The target is a bacterial cytotoxin.

Target sequence: MKIIRSPRFDRAYKKLPNEIKELFKNKFRLFISSNMKHPSLRVKRIKGTKDIWEASIGMNYRFTFQKIESNVNLRVIGGHKVVEKP

Starting nanobody sequence: EVQLVESGGGVVQPGGSLRLSCAASGFTFSSYHMYWYRQAAGIERELIASIDPGGTAYYVDSVKGRFTISRDNSENTMYLQMNSLRAEDTGLYYCAADDEPDLFKFSIDNFYWGQGTLVTVSS

Here is the predicted structure of the unmutated complex.
Amino acid sequence: MKIIRSPRFDRAYKKLPNEIKELFKNKFRLFISSNMKHPSLRVKRIKGTKDIWEASIGMNYRFTFQKIESNVNLRVIGGHKVVEKP
Amino acid sequence: EVQLVESGGGVVQPGGSLRLSCAASGFTFSSYHMYWYRQAAGIERELIASIDPGGTAYYVDSVKGRFTISRDNSENTMYLQMNSLRAEDTGLYYCAADDEPDLFKFSIDNFYWGQGTLVTVSS
């Protein structure tokens, strides 16, 4: 599994509070080690999209991604409104 | 040389308890993320619990409330306390470890793995 980051994701990540960056690091390790299946991540498809998913990292933050073949393409990270423009 | 050696597996009746141990050597144990995986016959290995260097634990739903992961950094040992065991808990239990600092290079293919300890839950 390879992780690909969009420029949009990278810009959003850099703006996060340090506490949220640390929370993401812990949750993302869990995301990979559990093959996206750990229940605390609440992985689900975003309504109105075919292939865009979200995962929760807590404190009302989440990230969006697509699974393409064996790759995971990270799209954006932020508060609950990221699901409006995933 | 990195080594992970699991122990504590065995045969137990439903509702019983077992405590698994993973003795680690060849690395700075306190800085590593540690994991328990389970493999039932004919099924891929699946993560069941993990514990980070700071002691924060994570569990899959099927074991939450029944299993407790812990670590003793002074003994270089991780544990899995398994209570209220069920037949579906039968399998080979693996200890795993990693210290990859770049999360975007993180891969379970690069973990250190033990050889596993067998747990059989049957009446």

All structures and outcomes here are computed rather than measured, so read every effect on binding as a prediction.

## Design 1

Problem: The starting nanobody is the baseline, the design to beat. In its CDR2 loop, Tyr58 touches target Leu30 and the Tyr59 backbone hydrogen-bonds to target His38. In CDR3, Phe104 sits among target Ile3, Arg5, Phe9, Phe24, Phe28 and Leu74, while Phe106 meets target Arg29, Ile32 and Ser33. What do Y58T, Y59F, F104D and F106L do together?

Solution: Predicted binding is greatly reduced, and no reliable pose emerges. Putting a charge in the largely hydrophobic pocket around binder position 104 is a plausible cause, though the four effects cannot be separated.

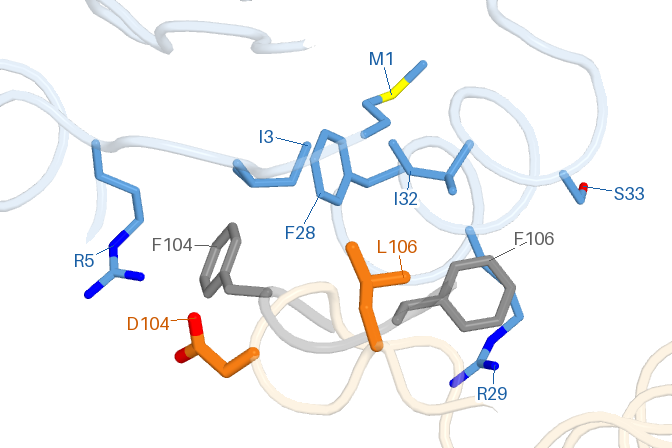
F104D and F106L are laid onto the baseline pose near target Phe28, Arg29 and Ile32, with old side chains gray, new ones orange and target residues blue. Dashes in these pictures mark polar contacts in a single prediction; the text counts only contacts that most of the models share.

## Design 2

Problem: Binder Tyr35, in CDR1, rests against target Ser33. What follows from Y35D?

Solution: The design underperforms in silico, and its pose is uncertain. Aspartate probably cannot supply the packing surface of a ring.

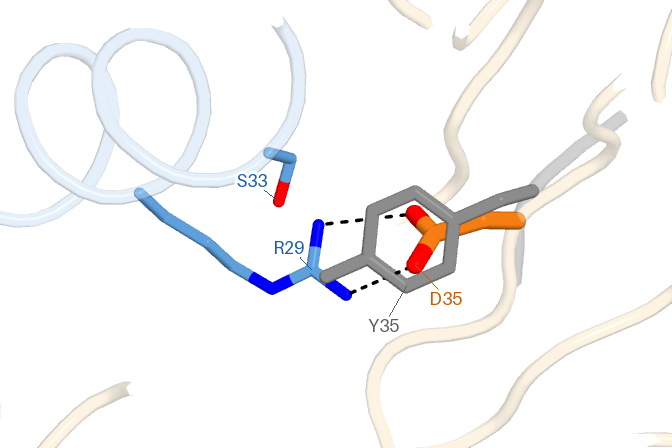
Y35D is shown beside target Arg29 and Ser33.

## Design 3

Problem: Y35S replaces the same tyrosine, next to target Ser33, with a small neutral residue. How does it fare?

Solution: Predicted binding is sharply reduced, again without a dependable pose. Since serine is uncharged, the lost ring is the likelier common cause.

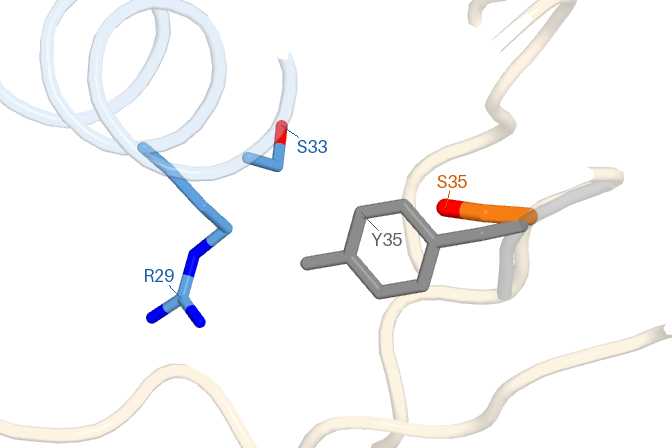
Y35S is overlaid on the baseline pose near target Arg29 and Ser33.

## Design 4

Problem: Binder Ser31, in CDR1, has no consistent contact with the target. What does S31A do?

Solution: Predicted binding is essentially unchanged, and the baseline keeps serine. Alanine makes no lasting contact either, so the hydroxyl appears to matter little.

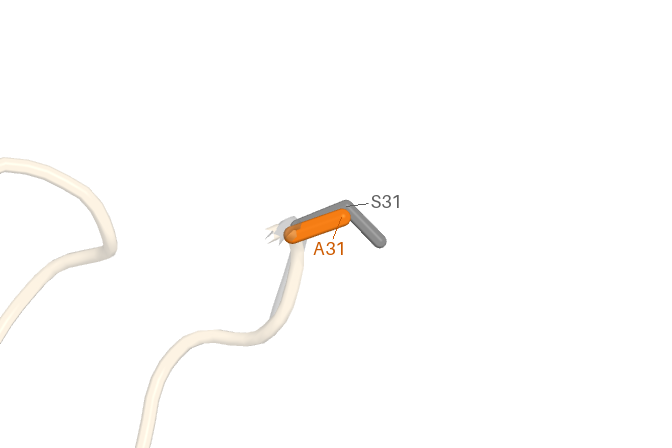
S31A is shown with no target residue close enough to draw.

## Design 5

Problem: Binder Leu103, in CDR3, lies against Lys25 and Arg29 on a target helix. What happens with its isomer, in L103I?

Solution: Predicted binding is greatly improved, making this the baseline. Ile103 keeps both contacts and adds target Phe28. Binder Phe104 trades target Phe28 for Tyr13, and binder Asp61 leaves target Pro39. Branching at the beta carbon, nearer the backbone, may fit the helix better or steady the loop.

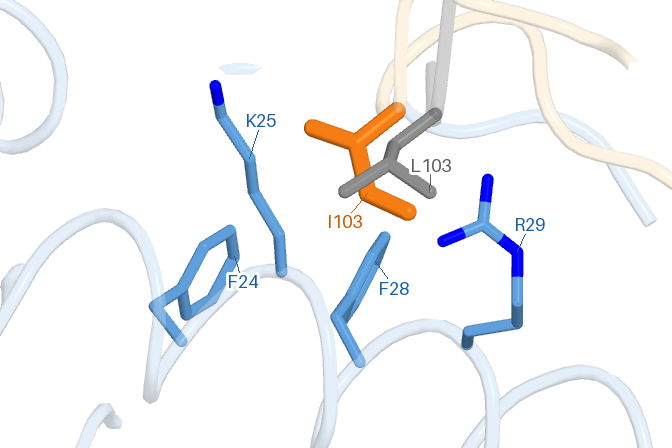
L103I is shown with target Phe24, Lys25, Phe28 and Arg29.

## Design 6

Problem: Binder His33, in CDR1, touches target Arg29, as do binder Ile103 and Phe106, while Ser107 in CDR3 grazes target Met1 and Ile32. How do H33F, I103L, F106L and S107G perform together?

Solution: They underperform by a wide margin in silico. Phe33 and Leu103 retain their predecessors' partners, Leu106 loses target Ser33, and Gly107 only brushes target Ile32. These modest shifts explain little, though undoing the previous gain at position 103 is a reasonable suspect.

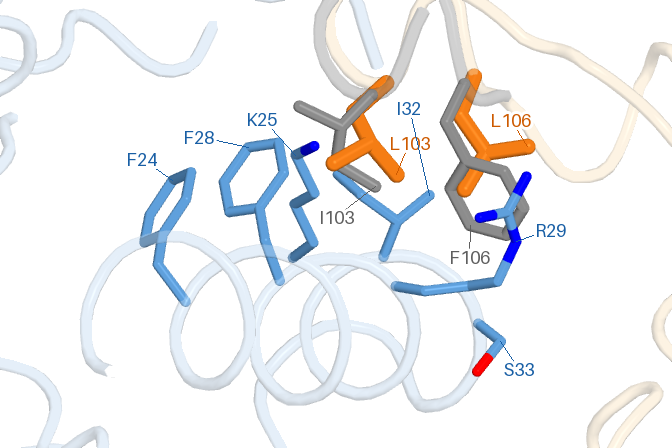
I103L and F106L are shown along target Lys25, Phe28, Arg29, Ile32 and Ser33.

## Design 7

Problem: Binder Asp52 and Pro53, in CDR2, make no regular target contact. Binder His33 meets target Arg29, and Ile103 spans target Lys25, Phe28 and Arg29. What comes of H33F, D52E, P53S and I103P?

Solution: Predicted binding is reduced. Glu52 hydrogen-bonds to target Asn26, which Phe33 also reaches, and Ser53 stays unengaged. Pro103 touches target Phe24 and Lys25 but gives up Phe28 and Arg29. That loss, or proline's constrained backbone, may outweigh the additions.

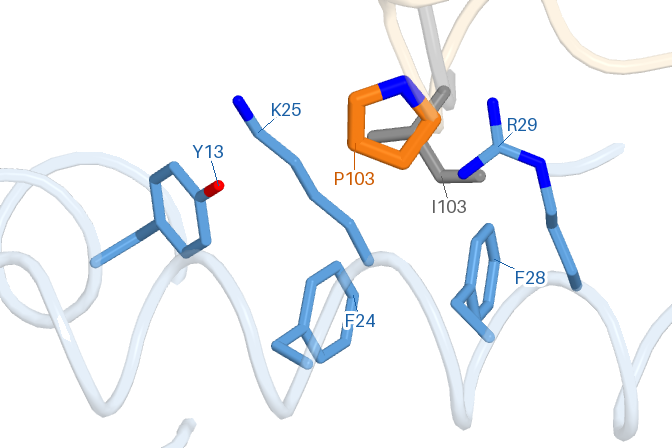
I103P is shown near target Phe24, Lys25, Phe28 and Arg29.

## Design 8

Problem: Binder Phe104 occupies the pocket of target Arg5, Phe9, Tyr13, Phe24 and Leu74. What is the effect of F104L?

Solution: A large reduction in predicted binding follows. Leu104 touches only target Arg5. Hydrophobicity alone seems insufficient without a ring's reach and flat surface.

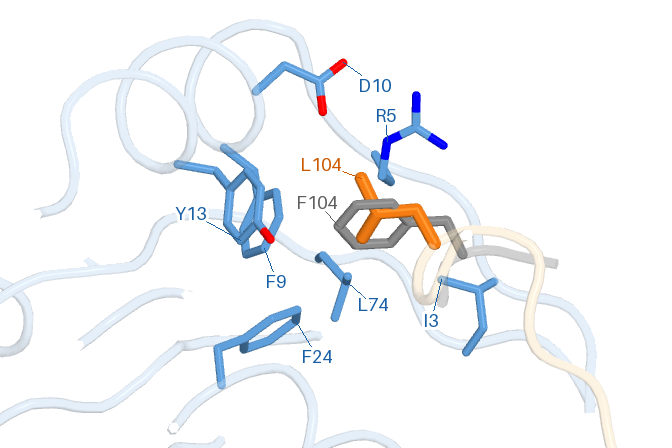
F104L is shown among target Arg5, Phe9, Tyr13, Phe24 and Leu74.

## Design 9

Problem: F104W places a larger ring system where Phe104 meets those same five target residues. How does it compare?

Solution: It outperforms the baseline in silico and is carried forward with Ile103. Trp104 contacts target Arg5, Phe9, Phe24, Phe28 and Leu74, and binder Asp61 regains target Pro39. The broad indole probably fills this aromatic pocket more fully.

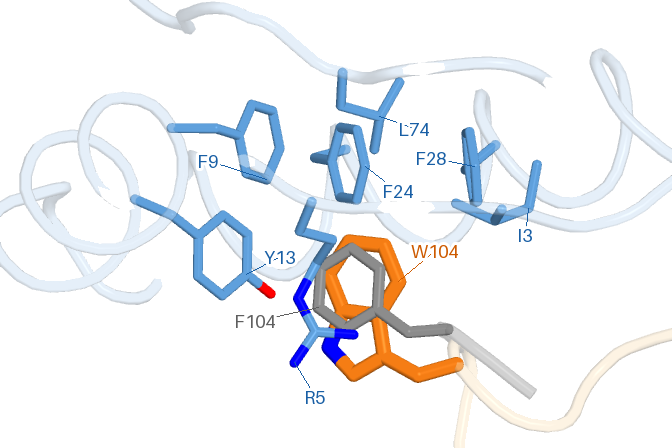
F104W is shown among target Arg5, Phe9, Phe24, Phe28 and Leu74.

## Design 10

Problem: Binder Phe106 now leans on target Arg29 and Ile32. What does a polar ring bring in F106H?

Solution: Predicted binding is strongly reduced. His106 keeps both partners and, like binder His33, gains a hydrogen bond to target Arg29, while binder Ile103 loses touch with that arginine. Exposed hydrogen bonds compete with water and may not repay the loss of nonpolar surface beside target Ile32.

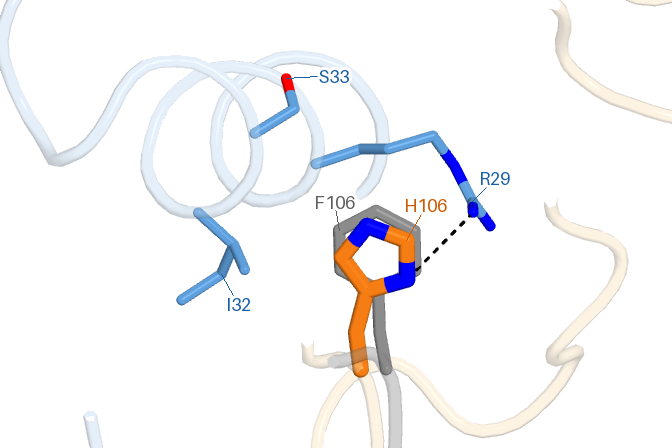
F106H is shown with target Arg29, Ile32 and Ser33.

## Design 11

Problem: Binder Ile103 contacts target Lys25, Phe28 and Arg29. With tryptophan now next door, what does I103L do alone?

Solution: The design underperforms heavily in silico. Leu103 keeps target Lys25 and Phe28 but exchanges Arg29 for Phe24. Isoleucine now leads leucine in two backgrounds, suggesting that the position of the branch matters.

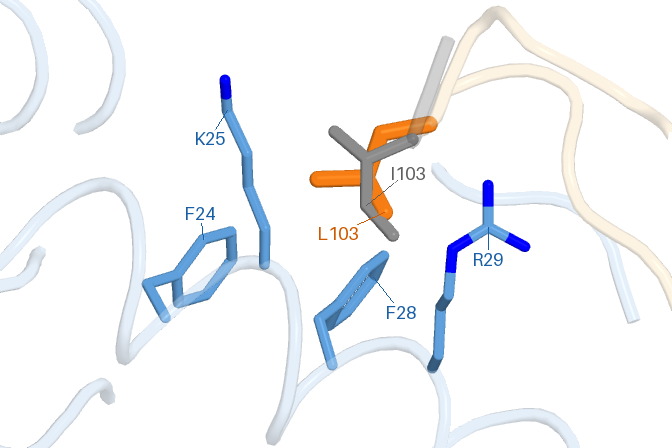
I103L is shown with target Phe24, Lys25, Phe28 and Arg29.

## Design 12

Problem: Binder Tyr58 lies against target Leu30. What happens when Y58F removes its hydroxyl?

Solution: This replacement reduces predicted binding. Phe58 has no persistent target contact, so the hydroxyl may help position the ring, although no hydrogen bond to the target accounts for this.

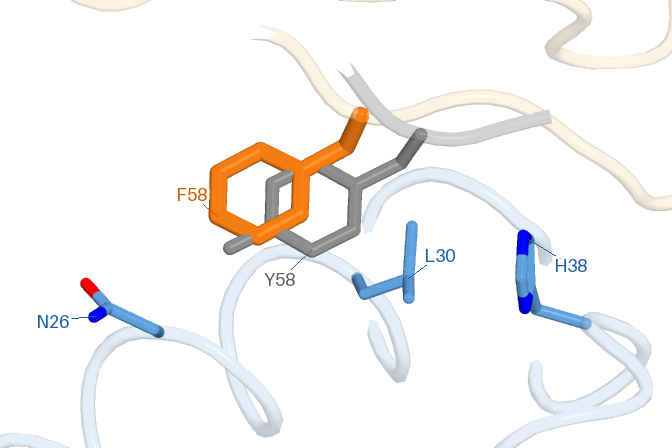
Y58F is shown near target Asn26, Leu30 and His38.

## Design 13

Problem: Binder Ser50, in CDR2, skims target Leu30, where binder Tyr58 also rests. Binder Ile103 and Phe106 together cover target Lys25, Phe28, Arg29 and Ile32. What results from S50K, Y58K, I103A and F106Y?

Solution: Predicted binding is greatly reduced, and the binder cannot be placed reliably. Two added lysines may be repelled by the positively charged target helix, and alanine offers less packing, but no single cause is isolated.

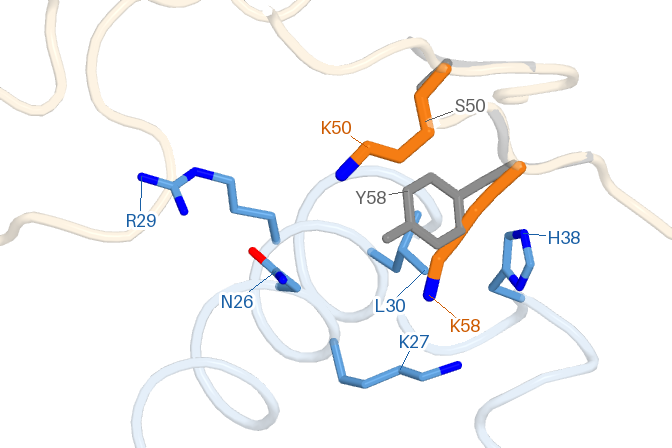
Y58K and S50K are laid onto the baseline pose near target Lys27, Arg29, Leu30 and His38.

## Design 14

Problem: The backbone of binder Tyr59 hydrogen-bonds to target His38. In CDR3, Pro101 lightly brushes target Arg29, which binder Ile103 and Phe106 contact more fully. How do Y59H, P101G, I103L and F106M fare?

Solution: In silico, the combination underperforms severely. His59 and Gly101 hold no stable contact, Leu103 loses target Arg29, and Met106 retains target Arg29 and Ile32. I103L is costly by itself in this baseline, and glycine may also loosen the loop.

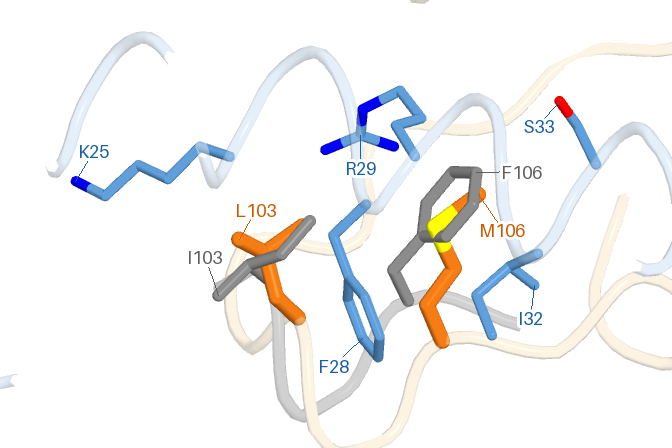
I103L and F106M are shown with target Lys25, Phe28, Arg29 and Ile32.

## Design 15

Problem: On the binder, His33 and Ile103 touch target Arg29, Trp104 occupies the aromatic pocket, and Ser107 grazes target Ile32. What do H33K, I103F, W104Y and S107I produce?

Solution: Predicted binding is much reduced, with no trustworthy pose to interpret. Possible causes include lysine beside target Arg29, crowding at binder position 103 and a buried tyrosine hydroxyl.

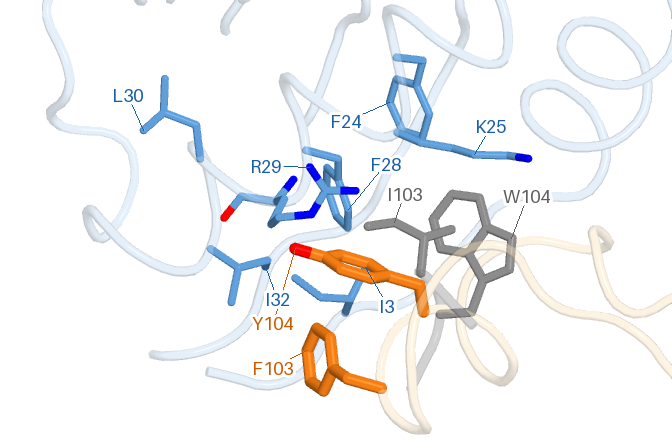
W104Y and I103F are shown near target Phe24, Lys25, Phe28 and Arg29.

## Design 16

Problem: Binder Tyr35 still sits against target Ser33. How does Y35W compare?

Solution: Predicted binding is about the same, so tyrosine stays. Trp35 keeps target Ser33 and adds Arg29, while binder Glu100 loses its backbone hydrogen bond to that arginine. These effects may cancel, and either ring seems adequate.

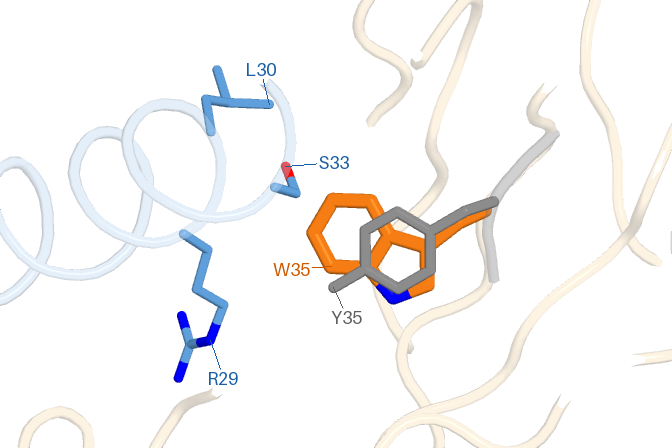
Y35W is shown beside target Arg29, Leu30 and Ser33.

## Design 17

Problem: Binder Trp104 contacts target Arg5 as well as Phe9, Phe24, Phe28 and Leu74. What does a negative charge do here, in W104D?

Solution: It reduces predicted binding steeply. Asp104 forms a salt bridge with target Arg5 but abandons the hydrophobic residues. One charge pair apparently cannot compensate for an unfilled pocket.

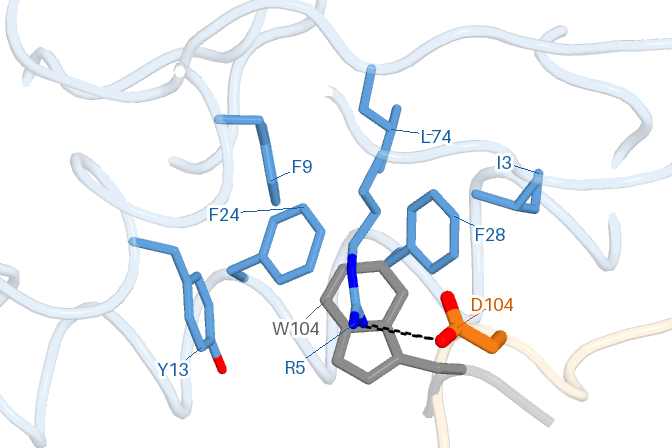
W104D is shown among target Arg5, Phe9, Phe24, Phe28 and Leu74.

## Design 18

Problem: Binder His33, Ile103 and Phe106 all meet target Arg29, the latter two also reaching target Phe28 and Ile32 respectively, while binder Trp104 fills the pocket. What is the result of H33F, I103V, W104F and F106L?

Solution: Predicted binding is improved, and all four replacements enter the baseline. Phe33 rests on target Arg29, Val103 on target Lys25 and Phe28, and Leu106 on target Arg29 and Ile32. Phe104 holds the pocket, touching target Tyr13 in place of Phe28.

The contacts do not explain the gain, and no one replacement can claim it. Still, the much poorer Design 6 differs only in having Leu103 and Gly107, which fits a preference for beta branching at position 103.

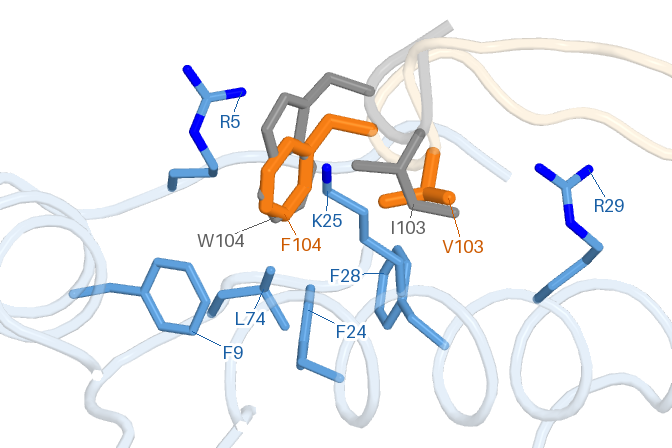
W104F and I103V are shown with target Arg5, Phe9, Phe24, Lys25 and Phe28.

## Design 19

Problem: Binder Glu100, in CDR3, hydrogen-bonds through its backbone to target Arg29. What does E100W change?

Solution: The design underperforms in silico. Trp100 preserves the backbone bond, so the contacts leave the result unexplained. Losing a negative charge near a positive target surface may contribute.

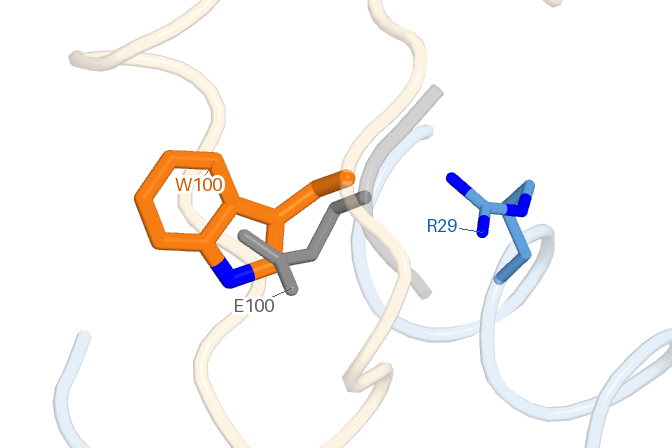
E100W is shown beside target Arg29.

## What the predictions favor

Design 18 is the best of the series, with predicted binding greatly improved over the start and a confidently modeled interface. Its net replacements are H33F, L103V and F106L.

Final nanobody sequence: EVQLVESGGGVVQPGGSLRLSCAASGFTFSSYFMYWYRQAAGIERELIASIDPGGTAYYVDSVKGRFTISRDNSENTMYLQMNSLRAEDTGLYYCAADDEPDVFKLSIDNFYWGQGTLVTVSS

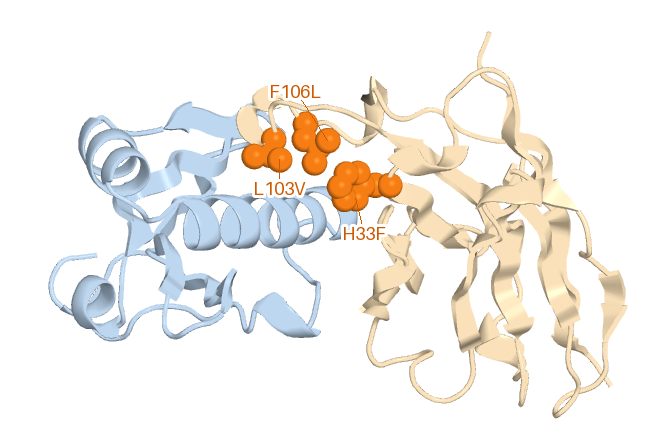
The whole final complex is shown with the target pale blue, the binder pale orange and side chains that differ from the start as orange spheres.

The predictions favor a large aromatic side chain at binder position 104, in the pocket around target Phe9, Phe24 and Leu74. Tryptophan leads in the direct comparison, although the best design carries phenylalanine. Position 103, against target Lys25 and Phe28, favors a beta-branched hydrophobic residue: isoleucine, or valine in the final combination. Position 106 suits phenylalanine or, in that same combination, leucine against target Arg29 and Ile32.

Around this core, the models favor tyrosine or tryptophan at binder position 35, tyrosine at 58 and glutamate over tryptophan at 100. In the best design, target Arg29 also meets binder Phe33 and forms a salt bridge with binder Asp98, while framework Tyr37 and Leu47 engage target Ser33. Those last three binder positions are never varied.

The replacements to avoid, by these predictions, are leucine at 103, leucine or aspartate at 104, histidine at 106 and small polar residues at 35. On this target, a new hydrogen bond or salt bridge is not expected to make up for lost, well-fitted hydrophobic packing.